The target is 5-carboxymethyl-2-hydroxymuconate isomerase from Gammaproteobacteria.

Target sequence: MPHCIIEYSQELAQELDMKEIMSAVFAGAVESLLFSPTDIKVRATPFTYFTVGNESQTSNNQQRFIHVCCKILSGRNLEQRQELSKLVLSHLNSFAIKSISISVEIVDMERESYNKRVS

Starting minibinder sequence: SNTPEAQAARAARTQELLKMFRENHLGNATTPEKLARAEARADRAGARLFRRIVSKGLIDPEQGRDHLREHRRLLEAGYRKRLREVRRAAQ

In silico complex, binder last:
Amino acid sequence: MPHCIIEYSQELAQELDMKEIMSAVFAGAVESLLFSPTDIKVRATPFTYFTVGNESQTSNNQQRFIHVCCKILSGRNLEQRQELSKLVLSHLNSFAIKSISISVEIVDMERESYNKRVS
Amino acid sequence: SNTPEAQAARAARTQELLKMFRENHLGNATTPEKLARAEARADRAGARLFRRIVSKGLIDPEQGRDHLREHRRLLEAGYRKRLREVRRAAQ
């Protein structure tokens, strides 16, 4: 089922509540209508070391990033995957964040090799 | 299928999801300011979700408005309960 993994520049946690970012990603996945809501999993991990390319090397502000990888079971078509990434990004766009690169990707997981247990 | 039974099932599934939204958003907020933002986000997400379901023809507009109204009522009640808990924890 969907695993939405958020990677982000560590210092963003000083200006954002990352739980709100996680909730936005969750909301986007829900709005896609592709999943049972109880199967959606979201997690976030900070990156201490990173580089984000930009055109200005004289700026005092370092470009930061948020990248979301939504791993989903295979079987959805391209239009469904495009809509999922669009919805997740649209929820993230509600945050006013300066000097940021935000990206969302959808990755198919092989259905036949996926297993889970829920208690 | 777009039978009345199928529409009701989709609406019920949506309400269970919004319950999880309300509980997760409100439960994660540890200050009154964060709680207010959480309420606003849950309200917006609910409105977007019901509007999308109605626009796709999955439920009729009257059912959508009724479900959104119920979501908002429950969200306000949950917000008031969490605000009391957050204030009590800050003492």

Every structure described here, and every verdict on binding, is a computed prediction rather than a measurement.

What does R44E/F50L, in the binder's second helix, do to the starting design?

Prediction: The modelled interaction gets stronger, and this variant becomes the running best. One edit reverses a charge and the other trades an aromatic ring for a smaller aliphatic side chain. Neither position has a steady contact with the target before or after, so the contacts do not explain the gain.

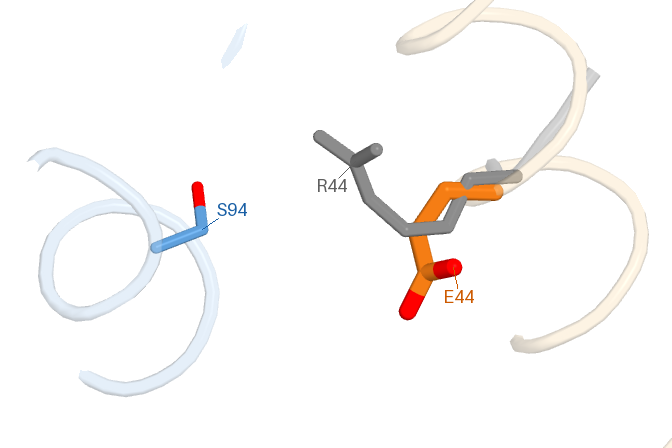
R44E with target Ser94, showing the old side chain in gray, the new one in orange and the target residue in blue. Each close-up shows one of several predicted models, with close polar atoms joined by dashes; the description keeps to bonds found in a majority of the models.

How does the running best respond to R37D/R52L, on the same helix?

Prediction: It is predicted to bind far worse, and both edits are dropped. Binder Arg37 normally forms a salt bridge with target Glu20, while binder Arg52 pairs with target Glu83, hydrogen-bonds to the Glu31 backbone and touches Leu87. The variant cannot be placed reliably on the target. Removing positive charges that face glutamates, and making one negative, is a likely cause, though the step does not separate the edits.

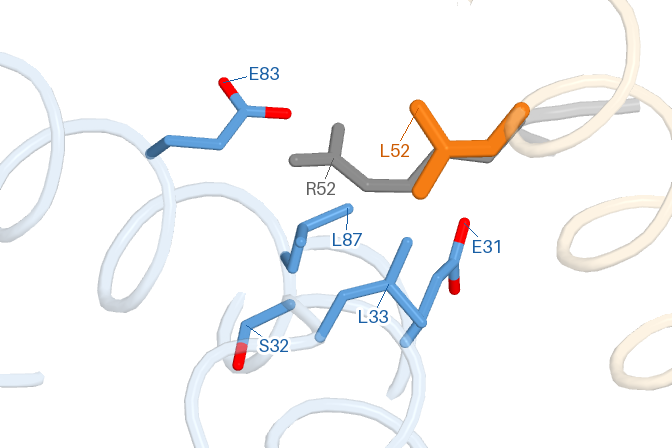
R52L with target Glu31, Ser32, Leu33, Glu83 and Leu87.

What happens with K34H/K56W, at opposite ends of the second helix?

Prediction: The pair is disfavored by the calculation, so the lysines stay. Binder His34 still reaches target Asp17, but with a hydrogen bond in place of lysine's salt bridge. Binder Trp56 rests against target Leu33, as Lys56 does. Elsewhere, binder Arg48 loses its hydrogen bond to target His91, and binder Arg52 fits less closely against target Glu83. The lost charge pairing may matter, but either edit could be responsible.

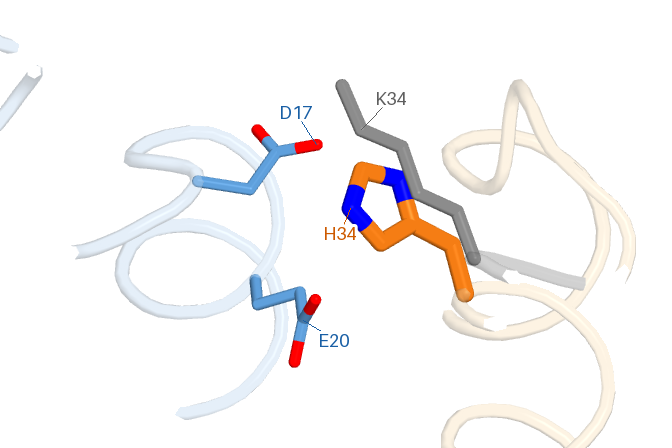
K34H with target Asp17 and Glu20.

How does R37A/L49H fare, again in the second helix?

Prediction: The modelled interaction gets much weaker, and the running best stands. Binder Ala37 hardly reaches target Glu20 and cannot form a salt bridge. Binder His49 keeps leucine's contact with target Glu31 and adds a hydrogen bond to it. The first helix's contacts also shift, with binder Leu17 leaving target Pro37 and binder Phe21 exchanging target Val30 for Glu31 and His91. The new contacts apparently do not repay the losses.

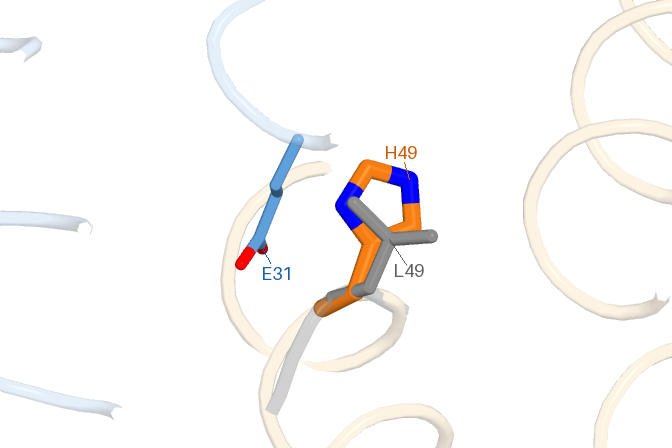
L49H with target Glu31, the old binder superimposed on the new pose.

What comes of F21A, which removes a ring from the binder's first helix?

Prediction: This edit is predicted to strengthen binding and is carried forward. Binder Phe21 lies against Ala27 and Val30 on a target helix, whereas Ala21 makes no lasting contact. Nearby, binder Asn24 settles against target Ser23 and gains hydrogen bonds involving the backbone of each residue. The ring may be too bulky for this spot, keeping its neighbors from seating well.

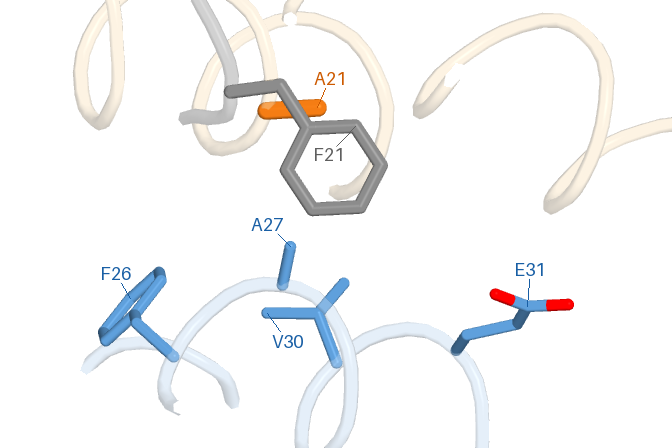
F21A with target Phe26, Ala27, Val30 and Glu31.

Where does R13I/M20I, also in the first helix, leave the design?

Prediction: Binding is expected to stay about the same, and the edits are not kept. Binder Ile13 gives up arginine's hydrogen bond to the backbone of target Phe35. Binder Ile20 retains methionine's contact with target Pro37 and also reaches Phe26. A polar loss and a hydrophobic gain may cancel, or neither may matter much.

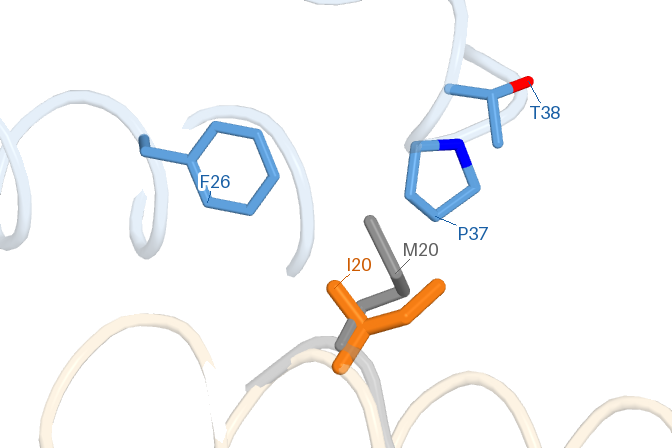
M20I with target Phe26, Pro37 and Thr38.

What if R48K exchanges one positive side chain for another in the second helix?

Prediction: The modelled interaction is essentially unchanged, and binder Arg48 stays. Lysine preserves the salt bridge to target Glu31, the hydrogen bond to Ser90 and the contact with His91, losing only the hydrogen bond to that histidine. This suggests the bond is dispensable as long as a long, positive side chain maintains the rest.

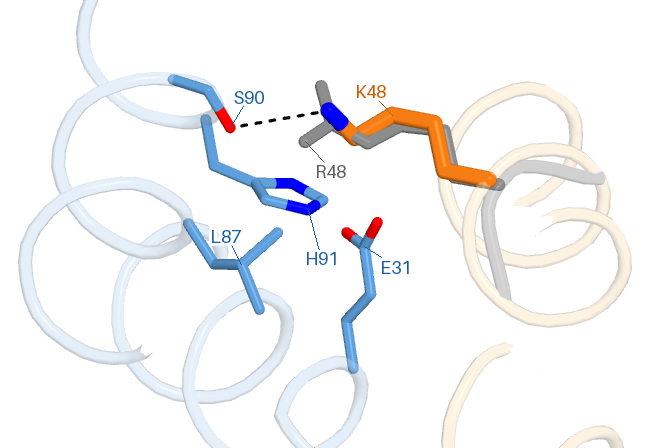
R48K with target Glu31, Leu87, Ser90 and His91.

What is the effect of R37W, an aromatic residue early in the second helix?

Prediction: It is predicted to weaken binding and is set aside. Binder Trp37 only grazes target Glu20, where arginine forms a salt bridge. A new hydrogen bond from binder Asn28 to the backbone of target Lys19 does not make up the difference. Because this edit comes alone, it points more directly than the earlier pairs to the value of a positive charge here.

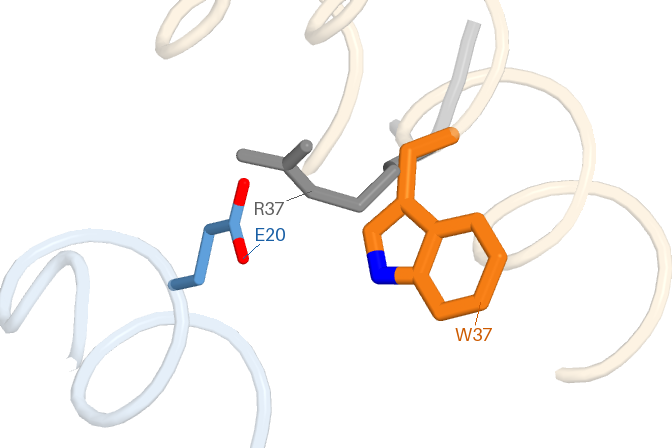
R37W with target Glu20.

And how does the calculation judge R37P/L49M?

Prediction: The pair is strongly disfavored, leaving the running best as it is. No reliable bound arrangement emerges, so the new contacts are unknown. Proline at binder position 37 removes the charge that pairs with target Glu20 and may also distort the helix. Methionine replaces binder Leu49, which sits against target Val30 and Glu31, with a more flexible chain whose share of the loss is unclear.

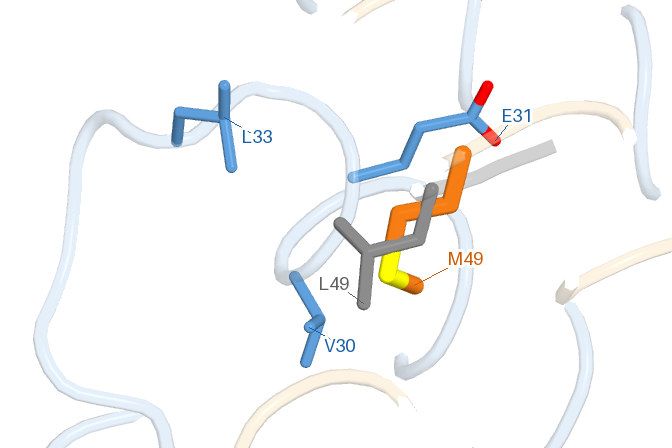
L49M with target Val30, Glu31 and Leu33.

What follows from R41K/L49Y, along the second helix?

Prediction: The design is predicted to bind far worse, and neither edit is retained. Binder Lys41 reproduces arginine's hydrogen bond to target Ser94 and its contact with Phe95. Binder Tyr49 stays on target Val30 but touches Leu33 instead of Glu31, while binder Met20 picks up target Thr38. The larger ring is a plausible culprit because its contacts change, although a cost from lysine cannot be excluded.

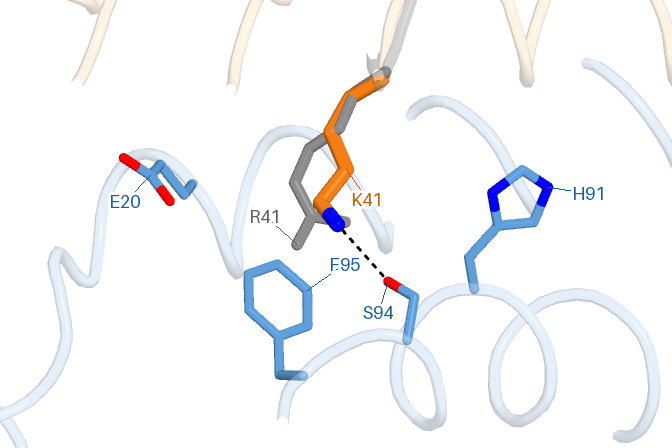
R41K with target Glu20, His91, Ser94 and Phe95.

How does K34L/R48T, on that same helix, compare with the running best?

Prediction: The modelled interaction gets far weaker, so the pair is discarded. Binder Leu34 still touches target Asp17, and binder Thr48 still touches target Glu31, but both salt bridges disappear. The short threonine also loses target Ser90 and His91, and binder Arg52 comes away from target Leu33. Set beside the tolerated R48K, this suggests that merely touching these acidic residues is no substitute for charge and reach.

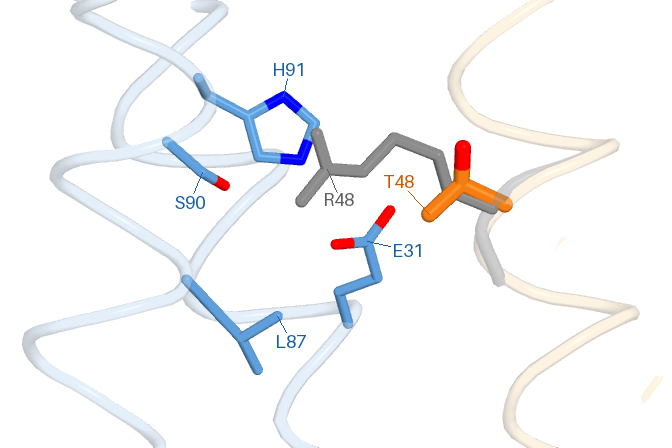
R48T with target Glu31, Leu87, Ser90 and His91.

What does M20A/A21L do by shifting bulk one position along the first helix?

Prediction: The pair is favored by the calculation and joins the running best. Binder Leu21 covers target Phe26, Ala27 and Val30, where alanine has no steady contact. Binder Ala20 keeps methionine's contact with target Pro37 and adds Phe26. Binder Glu16 and Leu17 gain contact with target Pro37 and Val30, respectively, and binder Arg52 hydrogen-bonds to the backbone of target Ser32, although binder Asn24 gives up its recent gains at target Ser23. Leucine beside a small neighbor may fit this hydrophobic patch better than the original phenylalanine beside methionine, but the credit belongs to the pair.

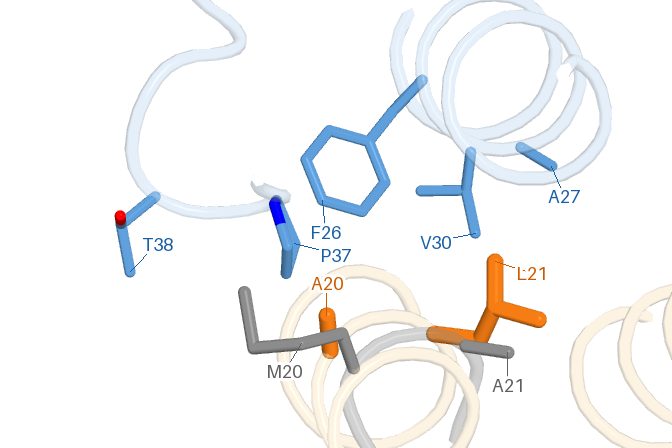
M20A/A21L with target Phe26, Ala27, Val30, Pro37 and Thr38.

What about N24V, a turn farther along the first helix?

Prediction: Computed binding holds roughly level, and binder Asn24 remains. Asparagine hydrogen-bonds to target Ser23 and leans on Phe26, while valine touches both and bonds to the serine through its own backbone. Binder Asn28 gains a hydrogen bond to the backbone of target Lys19, but binder Leu21 loses target Phe26. These exchanges appear to balance.

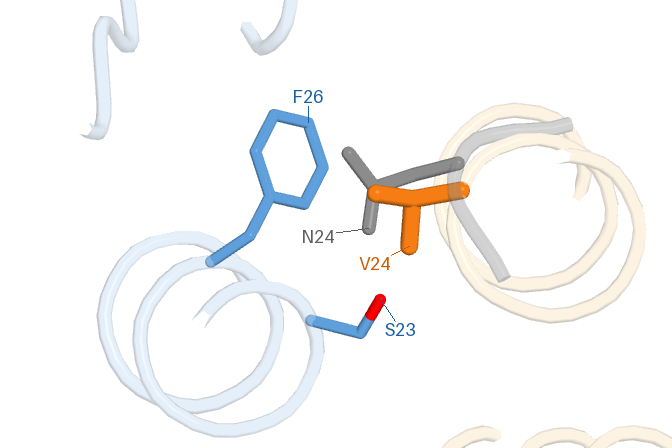
N24V with target Ser23 and Phe26.

How does the design take E39K, a charge reversal in the second helix?

Prediction: The calculation shows no clear preference, so the edit is left out. Neither glutamate nor lysine at binder position 39 has a steady partner on the target. Extra positive charge seems to offer little without an acidic residue to pair with.

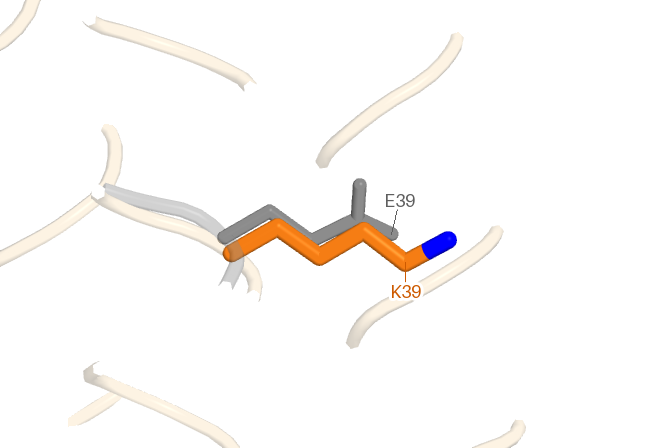
E39K, with no target residue near enough to be drawn.

What results from R13K in the first helix?

Prediction: The variant is predicted to bind about as well, and the running best keeps Arg13. This binder arginine hydrogen-bonds to the backbone of target loop residues Leu33 and Phe35, whereas lysine only brushes Phe35. Together with R13I/M20I, the result suggests that those bonds contribute little.

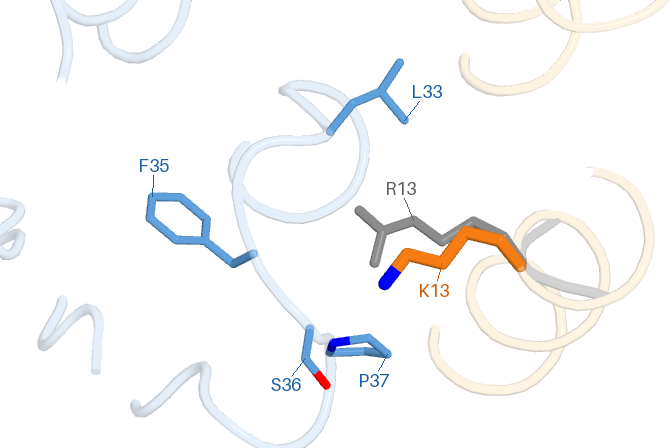
R13K with target Leu33, Phe35, Ser36 and Pro37.

How does L58F, in a binder loop, affect the interaction?

Prediction: Its modelled strength hardly moves, and the edit is not adopted. Binder Leu58 scarcely reaches target Leu33, while the larger phenylalanine rests against it. Binder Ile53 and Lys56 already contact that residue, which may leave little to gain from covering it further.

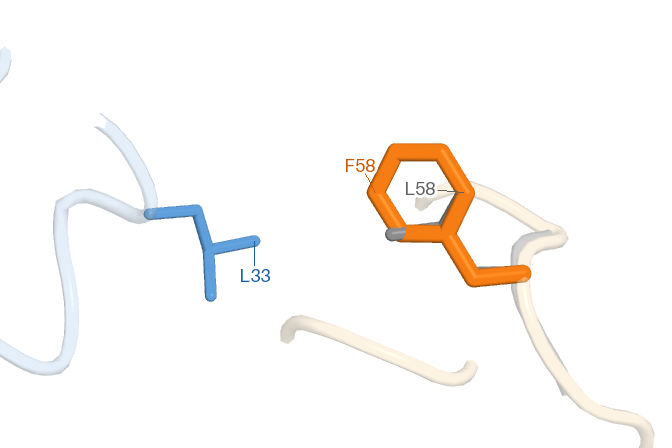
L58F with target Leu33.

Which design comes out best overall?

It is the one completed by M20A/A21L. Relative to the start it carries M20A/F21L/R44E/F50L, and it is predicted to bind far better, with a confidently modelled interface.

Final sequence: SNTPEAQAARAARTQELLKALRENHLGNATTPEKLARAEARADEAGARLLRRIVSKGLIDPEQGRDHLREHRRLLEAGYRKRLREVRRAAQ

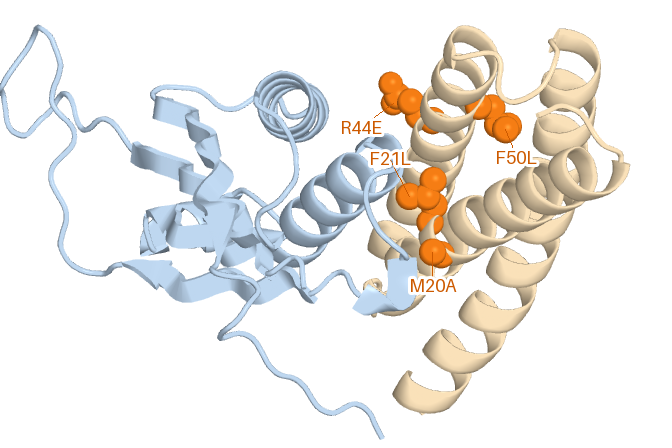
The whole final complex, with the target in pale blue, the binder in pale orange and the side chains that differ from the start as orange spheres.

What does this target want from a binder?

The predictions favor long, positive side chains on the second helix, each facing an acidic partner: binder Lys34, Arg37, Arg48 and Arg52 meet target Asp17, Glu20, Glu31 and Glu83, respectively. The case is clearest for Arg37, since the other charges are removed only in paired edits. Lysine serves about as well as arginine at position 48.

They also favor modest aliphatic side chains over target Phe26, Ala27, Val30 and Pro37, supplied by binder Leu17, Ala20, Leu21 and Leu49. Binder positions 13, 24, 39 and 58 tolerate the replacements tried. The calculations argue against removing the salt bridges, against phenylalanine at binder position 21 beside Met20 and, less certainly, against replacing Leu49, whose variants all fare much worse but always accompany another edit.